Reading a minibinder against Cmr5, one mutation at a time

The target is Cmr5, a type III-B CRISPR RAMP module-associated protein from Thomasclavelia; the sequence used here may be one domain of it.

Target sequence: MNKKNVNAYITTAYDALKDSSMVENNKLTDNYKAQISAFGASIIMGNVKTAIAYFCKNKDKEVIMKVIYKTLKKGSDLKKITGADLFNDVVNETYSKDDVLEAAIAIKLAMNLFEDVEQNRVDE

The binder is a 64-residue minibinder, and it begins as the first reference.

Starting binder sequence: MDEEEYNEFLNYIPPGPVEGVTEEQIEEAVKEFKRRFEESKKGKGESVQAIFFDIIIKLYLQSN

Computed backbone of the complex, before any changes:
Amino acid sequence: MNKKNVNAYITTAYDALKDSSMVENNKLTDNYKAQISAFGASIIMGNVKTAIAYFCKNKDKEVIMKVIYKTLKKGSDLKKITGADLFNDVVNETYSKDDVLEAAIAIKLAMNLFEDVEQNRVDE
Amino acid sequence: MDEEEYNEFLNYIPPGPVEGVTEEQIEEAVKEFKRRFEESKKGKGESVQAIFFDIIIKLYLQSN
Repeated sequence: MNKKNVNAYITTAYDALKDSSMVENNKLTDNYKAQISAFGASIIMGNVKTAIAYFCKNKDKEVIMKVIYKTLKKGSDLKKITGADLFNDVVNETYSKDDVLEAAIAIKLAMNLFEDVEQNRVDE
Repeated sequence: MDEEEYNEFLNYIPPGPVEGVTEEQIEEAVKEFKRRFEESKKGKGESVQAIFFDIIIKLYLQSN
């Protein structure tokens, strides 16, 4: 793995998160933080193709796949891409397991730049 | 949370995907993983997957 790739991805990861439904009013829920960690662990311990397919099962998981894909493919439009696009580009070897893992790392790091919504929001 | 999942992750850290880290850095990662897991058992709410991925990220950032 290459530190330069994560450094190159982190700005794109931040922009992708900010533009995604995971972030509202500069806030990001712990559920999405848990989901990216589960995805990262799943890639490391298992198979990247299987992990992507699993994360395409619903909208809350699929948005993570879209943010990863936008992080890897700069200039892609979150409104036009799907989790299947990421899957296909992994299957055709456009992106490796390491590429996807490095993007996930960059996304997890970029999530630290947003406010946490774990606290009770009864006054919001 | 699951002790078997914890042990699976713990055994992975030393031979893990991260090249260019020292044995000393790996030992510190293992100690920190164990420490955070013990704290999570006391109701801190942090999942074992989150702890594991944070440890892997730290090793990745320390690598050359």

All the structures below, and all the gains, losses and null results, are computational estimates, not measurements.

The first mutant carries a single mutation, tyrosine 60 to tryptophan. This residue sits near the end of the binder's third helix, where the tyrosine packs against the target's Met1, Asn2, Lys3, Val6, Glu102 and Ile105. Its side chain also hydrogen-bonds to Glu102 and to the backbone of Asn2. The mutation is predicted to destabilize the complex. Tryptophan still packs on Met1, Lys3, Val6 and Ile105, but both of those side-chain hydrogen bonds are gone, and the larger ring may not make up for them. The reference keeps Tyr60.

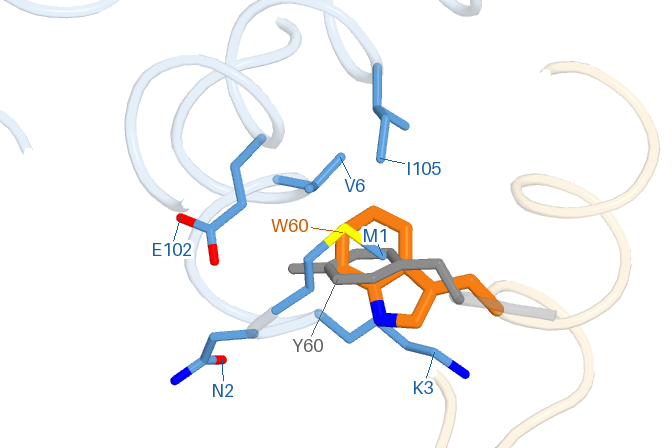
Tyrosine 60 to tryptophan, with the old side chain in gray, the new one in orange and target residues including Met1, Lys3, Val6, Glu102 and Ile105 in blue. The close-ups each come from a single predicted structure, whose polar contacts are dashed; only those that persist from model to model count as bonds in the text.

The next mutant combines valine 18 to tryptophan, in a loop, with alanine 50 to tyrosine and phenylalanine 52 to tyrosine, both on helix 3. Val18 and Ala50 make only marginal contact with the target, at Met1 and Ser37 respectively, while Phe52 packs on Ala41, Ile44 and Met45. Together the three mutations are computed to be favorable, and all are carried into the new reference. Tyr50 now packs on Lys33, Ala34 and Ser37, which may be part of the gain. Tyr52 gives up Met45, and Trp18 finds no lasting contact, so the credit can't be divided among them.

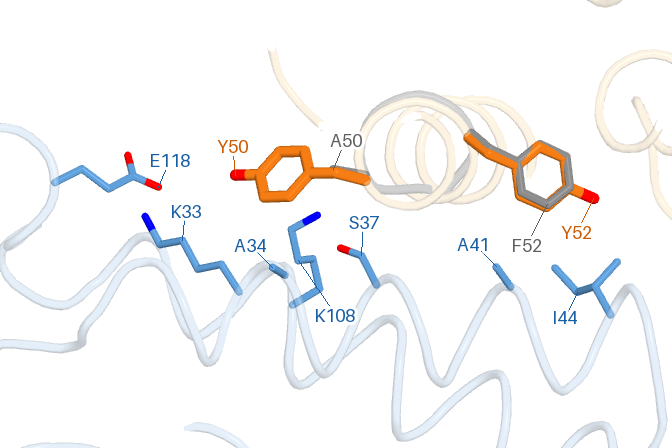
Phenylalanine 52 to tyrosine and alanine 50 to tyrosine, near the target's Lys33, Ala34, Ser37, Ala41 and Ile44.

Another mutant pairs tyrosine 12 to threonine, on helix 1, with leucine 61 to phenylalanine, near the end of helix 3. In the reference, Tyr12 packs on the target's Ile44 and Met45, and Leu61 on Leu109. The pair is predicted to destabilize the complex strongly, and the reference is unchanged. The model finds no reliable placement for this mutant, so there are no new contacts to read. Threonine is smaller and more polar than tyrosine, which may weaken the greasy contact at Ile44 and Met45, but the share of each mutation is unknown.

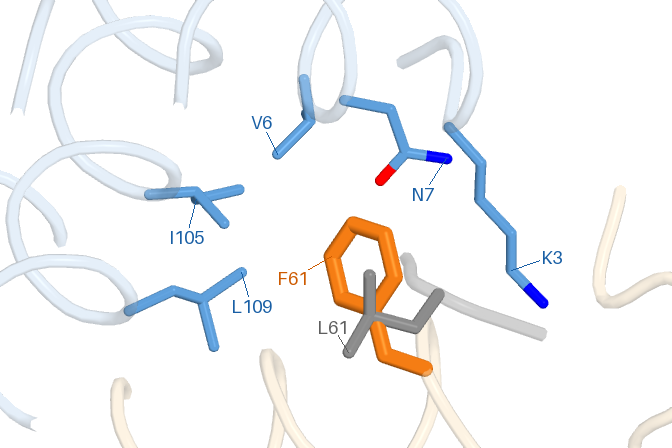
Leucine 61 to phenylalanine, with the target's Lys3, Val6, Ile105 and Leu109.

Three mutations come next: glutamate 8 to alanine on helix 1, and isoleucine 57 to threonine and tyrosine 60 to leucine on helix 3. Glu8 has only a glancing contact with Met45. Ile57 packs on Ile105, Lys108 and Leu109, and Tyr60 packs on Val6, Glu102 and Ile105 while hydrogen-bonding to Glu102. This mutant is computed to be highly unfavorable, and none of it is kept. Again its placement is too uncertain to give contacts. A plausible reason is that threonine offers less hydrophobic surface than isoleucine, and leucine has neither the ring nor the hydroxyl of tyrosine.

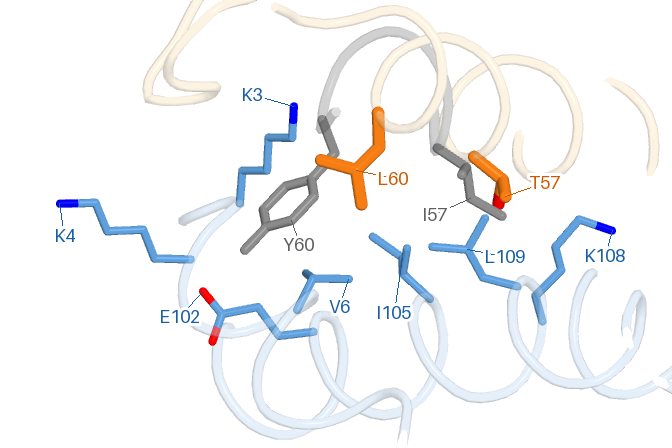
Tyrosine 60 to leucine and isoleucine 57 to threonine, with target residues including Val6, Glu102, Ile105, Lys108 and Leu109.

Staying on helix 3, a further mutant has tyrosine 50 to aspartate, phenylalanine 53 to histidine and isoleucine 57 to leucine. Tyr50 packs on Lys33, Ala34 and Ser37. Phe53 lies in the middle of the interface, against Ser37, Gly40, Leu101, Ala104, Ile105 and Lys108, and Ile57 is its neighbor at Ile105 and Lys108. The combination is predicted to destabilize the complex by a wide margin, so the reference stands. No dependable pose emerges. Histidine is more polar than phenylalanine and probably suits this largely nonpolar pocket less well, though the mutations aren't separated here.

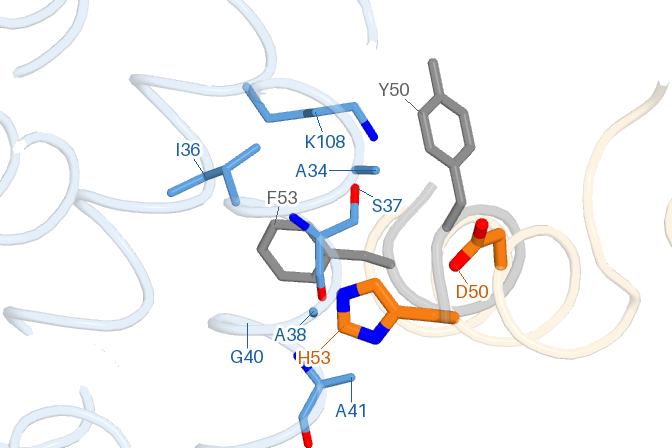
Phenylalanine 53 to histidine and tyrosine 50 to aspartate, laid onto the earlier design's pose, near the target's Ala34, Ser37, Gly40, Ala41 and Lys108.

A single mutation follows, isoleucine 56 to tyrosine. On helix 3, Ile56 packs on just one target residue, Ile44. The change is computed to be unfavorable, and Ile56 stays. The contacts don't explain this: Tyr56 reaches Met1, Ile44, Leu101 and Ile105, and Tyr60 gains contact with Lys3. The one loss is Phe9's packing on Ala41. More contacts, evidently, do not guarantee a better prediction.

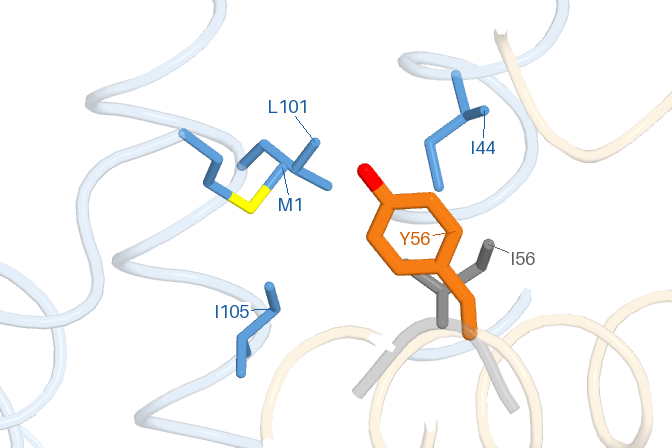
Isoleucine 56 to tyrosine, with the target's Met1, Ile44, Leu101 and Ile105.

The same mutation returns in company: tyrosine 50 to threonine, tyrosine 52 to phenylalanine, isoleucine 56 to tyrosine and tyrosine 60 to phenylalanine. In the reference, Tyr50 packs on Lys33, Ala34 and Ser37, Tyr52 on Ala41 and Ile44, and Ile56 on Ile44, while Tyr60 packs on Val6, Glu102 and Ile105 and bonds to Glu102. This group is predicted to stabilize the complex, and all four mutations join the reference. Thr50 keeps only slight contact, and Phe52 holds the same two residues as before. Tyr56 packs on Met1, Ile44 and Leu101. Phe60 loses the bond to Glu102 but packs on Met1, Asn2, Lys3, Val6 and Ile105, a broader contact that may contribute. Tyr56, unfavorable by itself, is evidently acceptable in this setting.

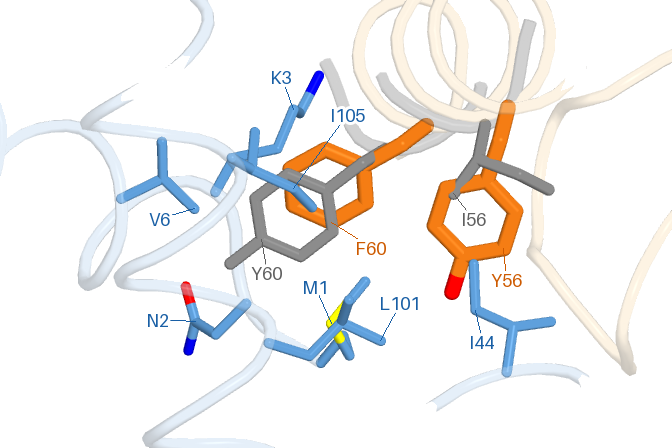
Tyrosine 60 to phenylalanine and isoleucine 56 to tyrosine, with the target's Met1, Asn2, Lys3, Val6, Ile44, Leu101 and Ile105.

The following mutant changes the end of the chain: tyrosine 56 to phenylalanine, phenylalanine 60 to leucine, serine 63 to aspartate and asparagine 64 to leucine. Tyr56 and Phe60 make the contacts just described, Ser63 forms a hydrogen bond to Lys3 through its backbone, and Asn64 only brushes Lys3. Together the mutations are computed to be strongly unfavorable, and none is adopted. With no trustworthy pose, the cause stays open. The loss of the aromatic ring at position 60 is one candidate.

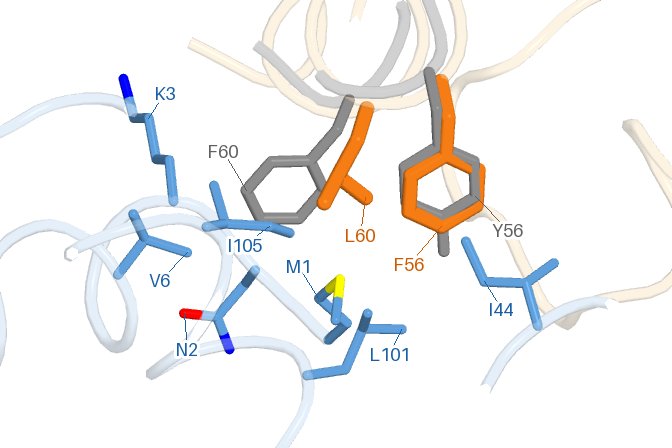
Phenylalanine 60 to leucine and tyrosine 56 to phenylalanine, with target residues including Met1, Lys3, Val6, Ile44 and Ile105.

Proline 14 to alanine stands alone, in the loop after helix 1, where the proline has no lasting contact with the target. The mutation is predicted to stabilize the complex, and Ala14 enters the reference. Alanine touches nothing on the target either. Phe52 now also packs on Met45, but the contacts don't show how the loop would cause that, so any benefit is presumably indirect.

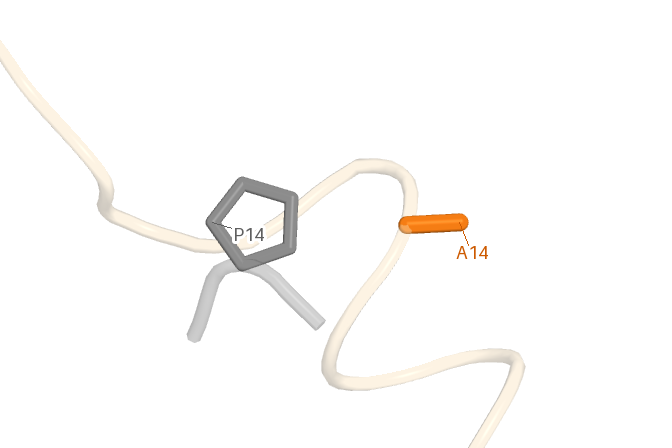
Proline 14 to alanine, with the old binder laid onto the new pose and no target residue close enough to be drawn.

Now four mutations are made at once: lysine 44 to arginine in a loop, and phenylalanine 52 to tyrosine, phenylalanine 53 to tryptophan and tyrosine 56 to histidine on helix 3. Lys44 has no steady contact. Phe52 packs on Ala41, Ile44 and Met45, Phe53 on a wide patch from Ser37 to Lys108, and Tyr56 on Met1, Ile44 and Leu101. The complex is predicted to be greatly destabilized, and the reference does not move. The pose is unreliable, but tryptophan may simply be too large for the space that Phe53 fills.

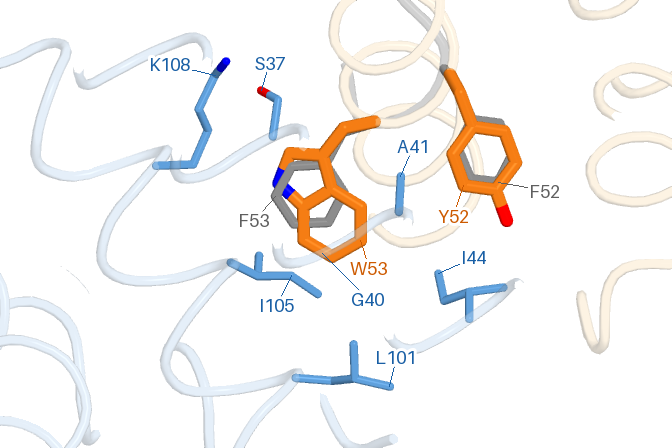
Phenylalanine 53 to tryptophan and phenylalanine 52 to tyrosine, with target residues including Ser37, Gly40, Ala41, Ile44, Ile105 and Lys108.

Two helix 3 positions are revisited with tyrosine 56 to methionine and phenylalanine 60 to tyrosine. Tyr56 packs on Met1, Ile44 and Leu101; Phe60 packs on Met1, Asn2, Lys3, Val6 and Ile105. The pair is computed to be unfavorable and is dropped. Met56 touches Ile44 and Ile105, and Tyr60 keeps only Val6 and Ile105. The thinner packing around the target's first residues may be to blame, though neither mutation is isolated.

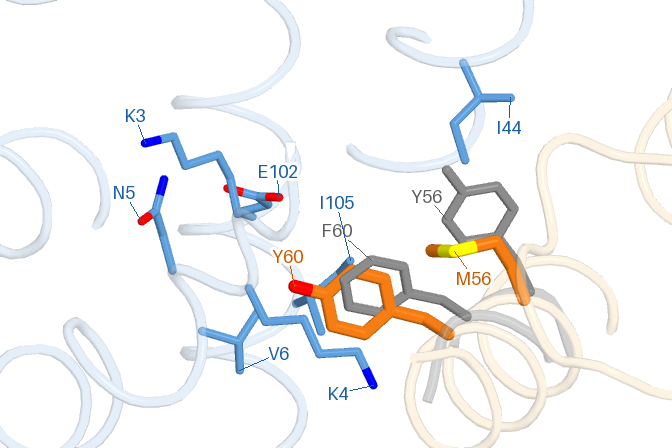
Phenylalanine 60 to tyrosine and tyrosine 56 to methionine, with target residues including Lys3, Val6, Ile44, Glu102 and Ile105.

The next mutant joins phenylalanine 52 to glycine, phenylalanine 60 to tyrosine and leucine 61 to isoleucine. Phe52 packs on Ala41, Ile44 and Met45, Phe60 on the patch from Met1 to Val6 and on Ile105, and Leu61 packs on Leu109 while its backbone bonds to Lys3. The outcome is a large predicted destabilization, and the reference holds. Gly52, with no side chain, has no steady contact, which is the clearest loss. Tyr60 keeps Lys3, Val6 and Ile105 and bonds to the backbone of Lys3, while Ile61 retains both of leucine's contacts.

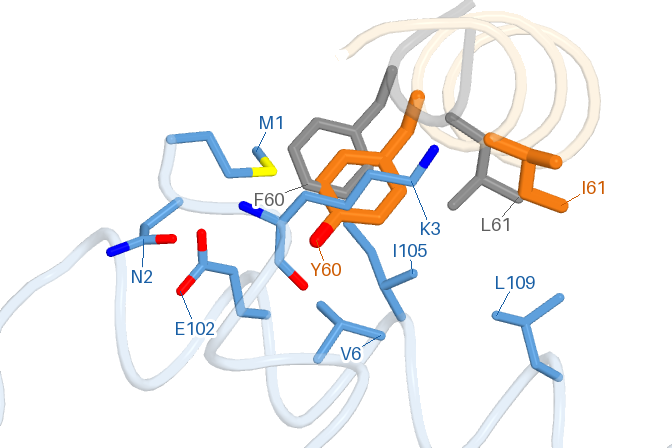
Phenylalanine 60 to tyrosine and leucine 61 to isoleucine, with target residues including Met1, Lys3, Val6, Ile105 and Leu109.

Helix 1 is the site of phenylalanine 9 to tyrosine and tyrosine 12 to alanine. Phe9 packs on Ala41 and Met45, Tyr12 on Ile44 and Met45. The pair is computed to be favorable, and both mutations are carried forward. The contacts don't account for it, since they shrink: Tyr9 packs on Met45 alone, and Ala12 only grazes Ile44 and Met45. This edge of the interface seems to tolerate a smaller side chain.

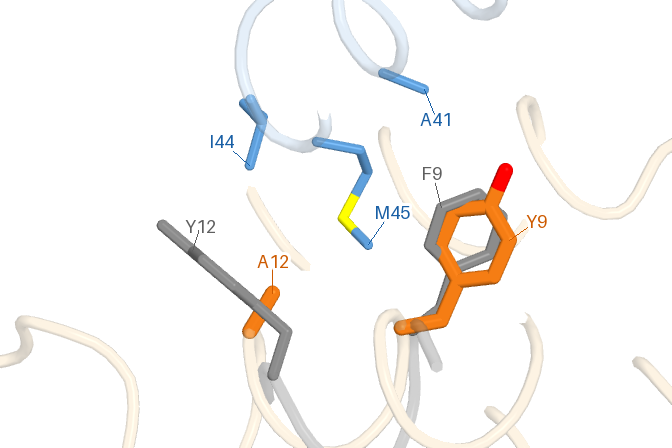
Phenylalanine 9 to tyrosine and tyrosine 12 to alanine, with the target's Ala41, Ile44 and Met45.

Another mutant has glutamate 8 to phenylalanine and phenylalanine 53 to glutamine. Glu8 packs on Met45, and Phe53 on Ser37, Gly40, Ile44, Leu101, Ala104, Ile105 and Lys108. The two are predicted to destabilize the complex severely, and both are left out. No firm pose is available. Glutamine puts a polar amide where an aromatic ring was, a likely poor match for this mostly nonpolar patch, but Phe8 could also contribute.

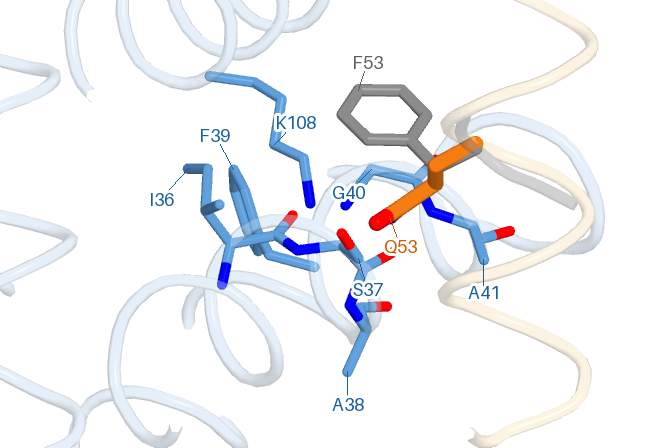
Phenylalanine 53 to glutamine, laid onto the earlier design's pose, with target residues including Ser37, Gly40, Ala41 and Lys108.

Serine 47 to threonine is a small change in the loop before helix 3, at a residue with no steady target contact. It is predicted to be neutral, and Ser47 remains. Threonine makes no lasting contact either, which fits the result.

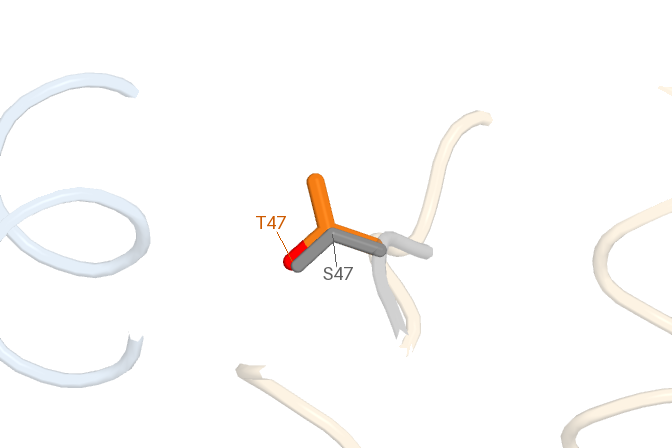
Serine 47 to threonine, with no target residue close enough to be drawn.

One more mutant brings together phenylalanine 52 to histidine, tyrosine 56 to valine and asparagine 64 to glutamine. Phe52 packs on Ala41, Ile44 and Met45, Tyr56 on Met1 and Ile44, and Asn64 just reaches Lys3. The combination is computed to be very unfavorable and is not kept. His52 and Val56 each pack on Ile44 alone, and Gln64 is no closer than asparagine was. Lost hydrophobic packing at position 52 and the smaller side chain at position 56 are both possible reasons.

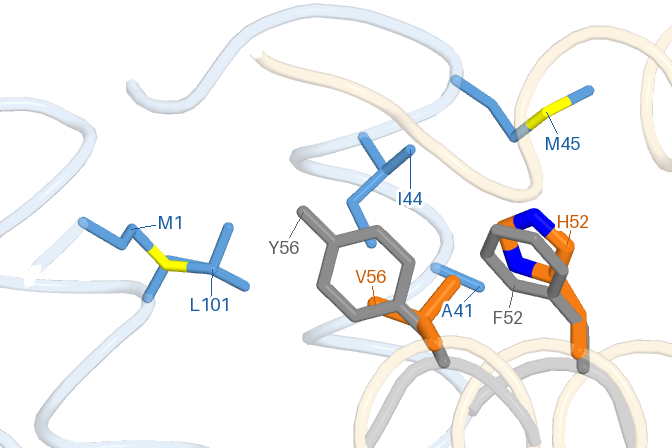
Phenylalanine 52 to histidine and tyrosine 56 to valine, with the target's Met1, Ala41, Ile44, Met45 and Leu101.

The best design overall is therefore the reference set by the tyrosine 9 and alanine 12 pair, and it is predicted to be far better than the starting binder.

Best binder sequence: MDEEEYNEYLNAIAPGPWEGVTEEQIEEAVKEFKRRFEESKKGKGESVQTIFFDIYIKLFLQSN

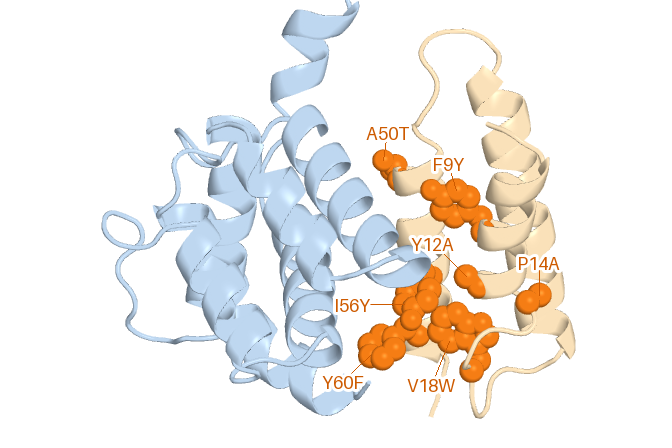
The whole final complex, with the target in pale blue, the binder in pale orange and the side chains that differ from the start as orange spheres.

What the predictions favor is a binder whose third helix lays a hydrophobic face on this target. Phe53 is the center of it, packed among Ser37, Gly40, Ile44, Leu101, Ala104, Ile105 and Lys108. Histidine, tryptophan and glutamine there all came in mutants that fared far worse, though always with other mutations. Position 52 wants an aromatic side chain against Ala41 and Ile44: phenylalanine is in the best design, tyrosine has a mixed record, and glycine and histidine appear only in strongly unfavorable combinations. Position 57 is best left as isoleucine, facing Ile105, Lys108 and Leu109, since threonine and leucine both sat in poor combinations.

Near the target's first residues, position 60 also calls for an aromatic ring. Phenylalanine is favored in the best background, tryptophan was worse than tyrosine when tested alone, and leucine appeared only in failing groups. Tyr56 depends on its surroundings, so it should be judged together with its neighbors. Asp54 keeps a salt bridge with Lys108, a sensible match of charges, but it was never varied.

The edges are more forgiving. Position 50 accepts tyrosine or threonine in favorable groups, position 12 can shrink to alanine alongside Tyr9, and alanine at position 14 helps without touching the target. The main things to avoid are polar or undersized side chains at the center of helix 3, and the assumption that extra contacts always mean stronger predicted binding.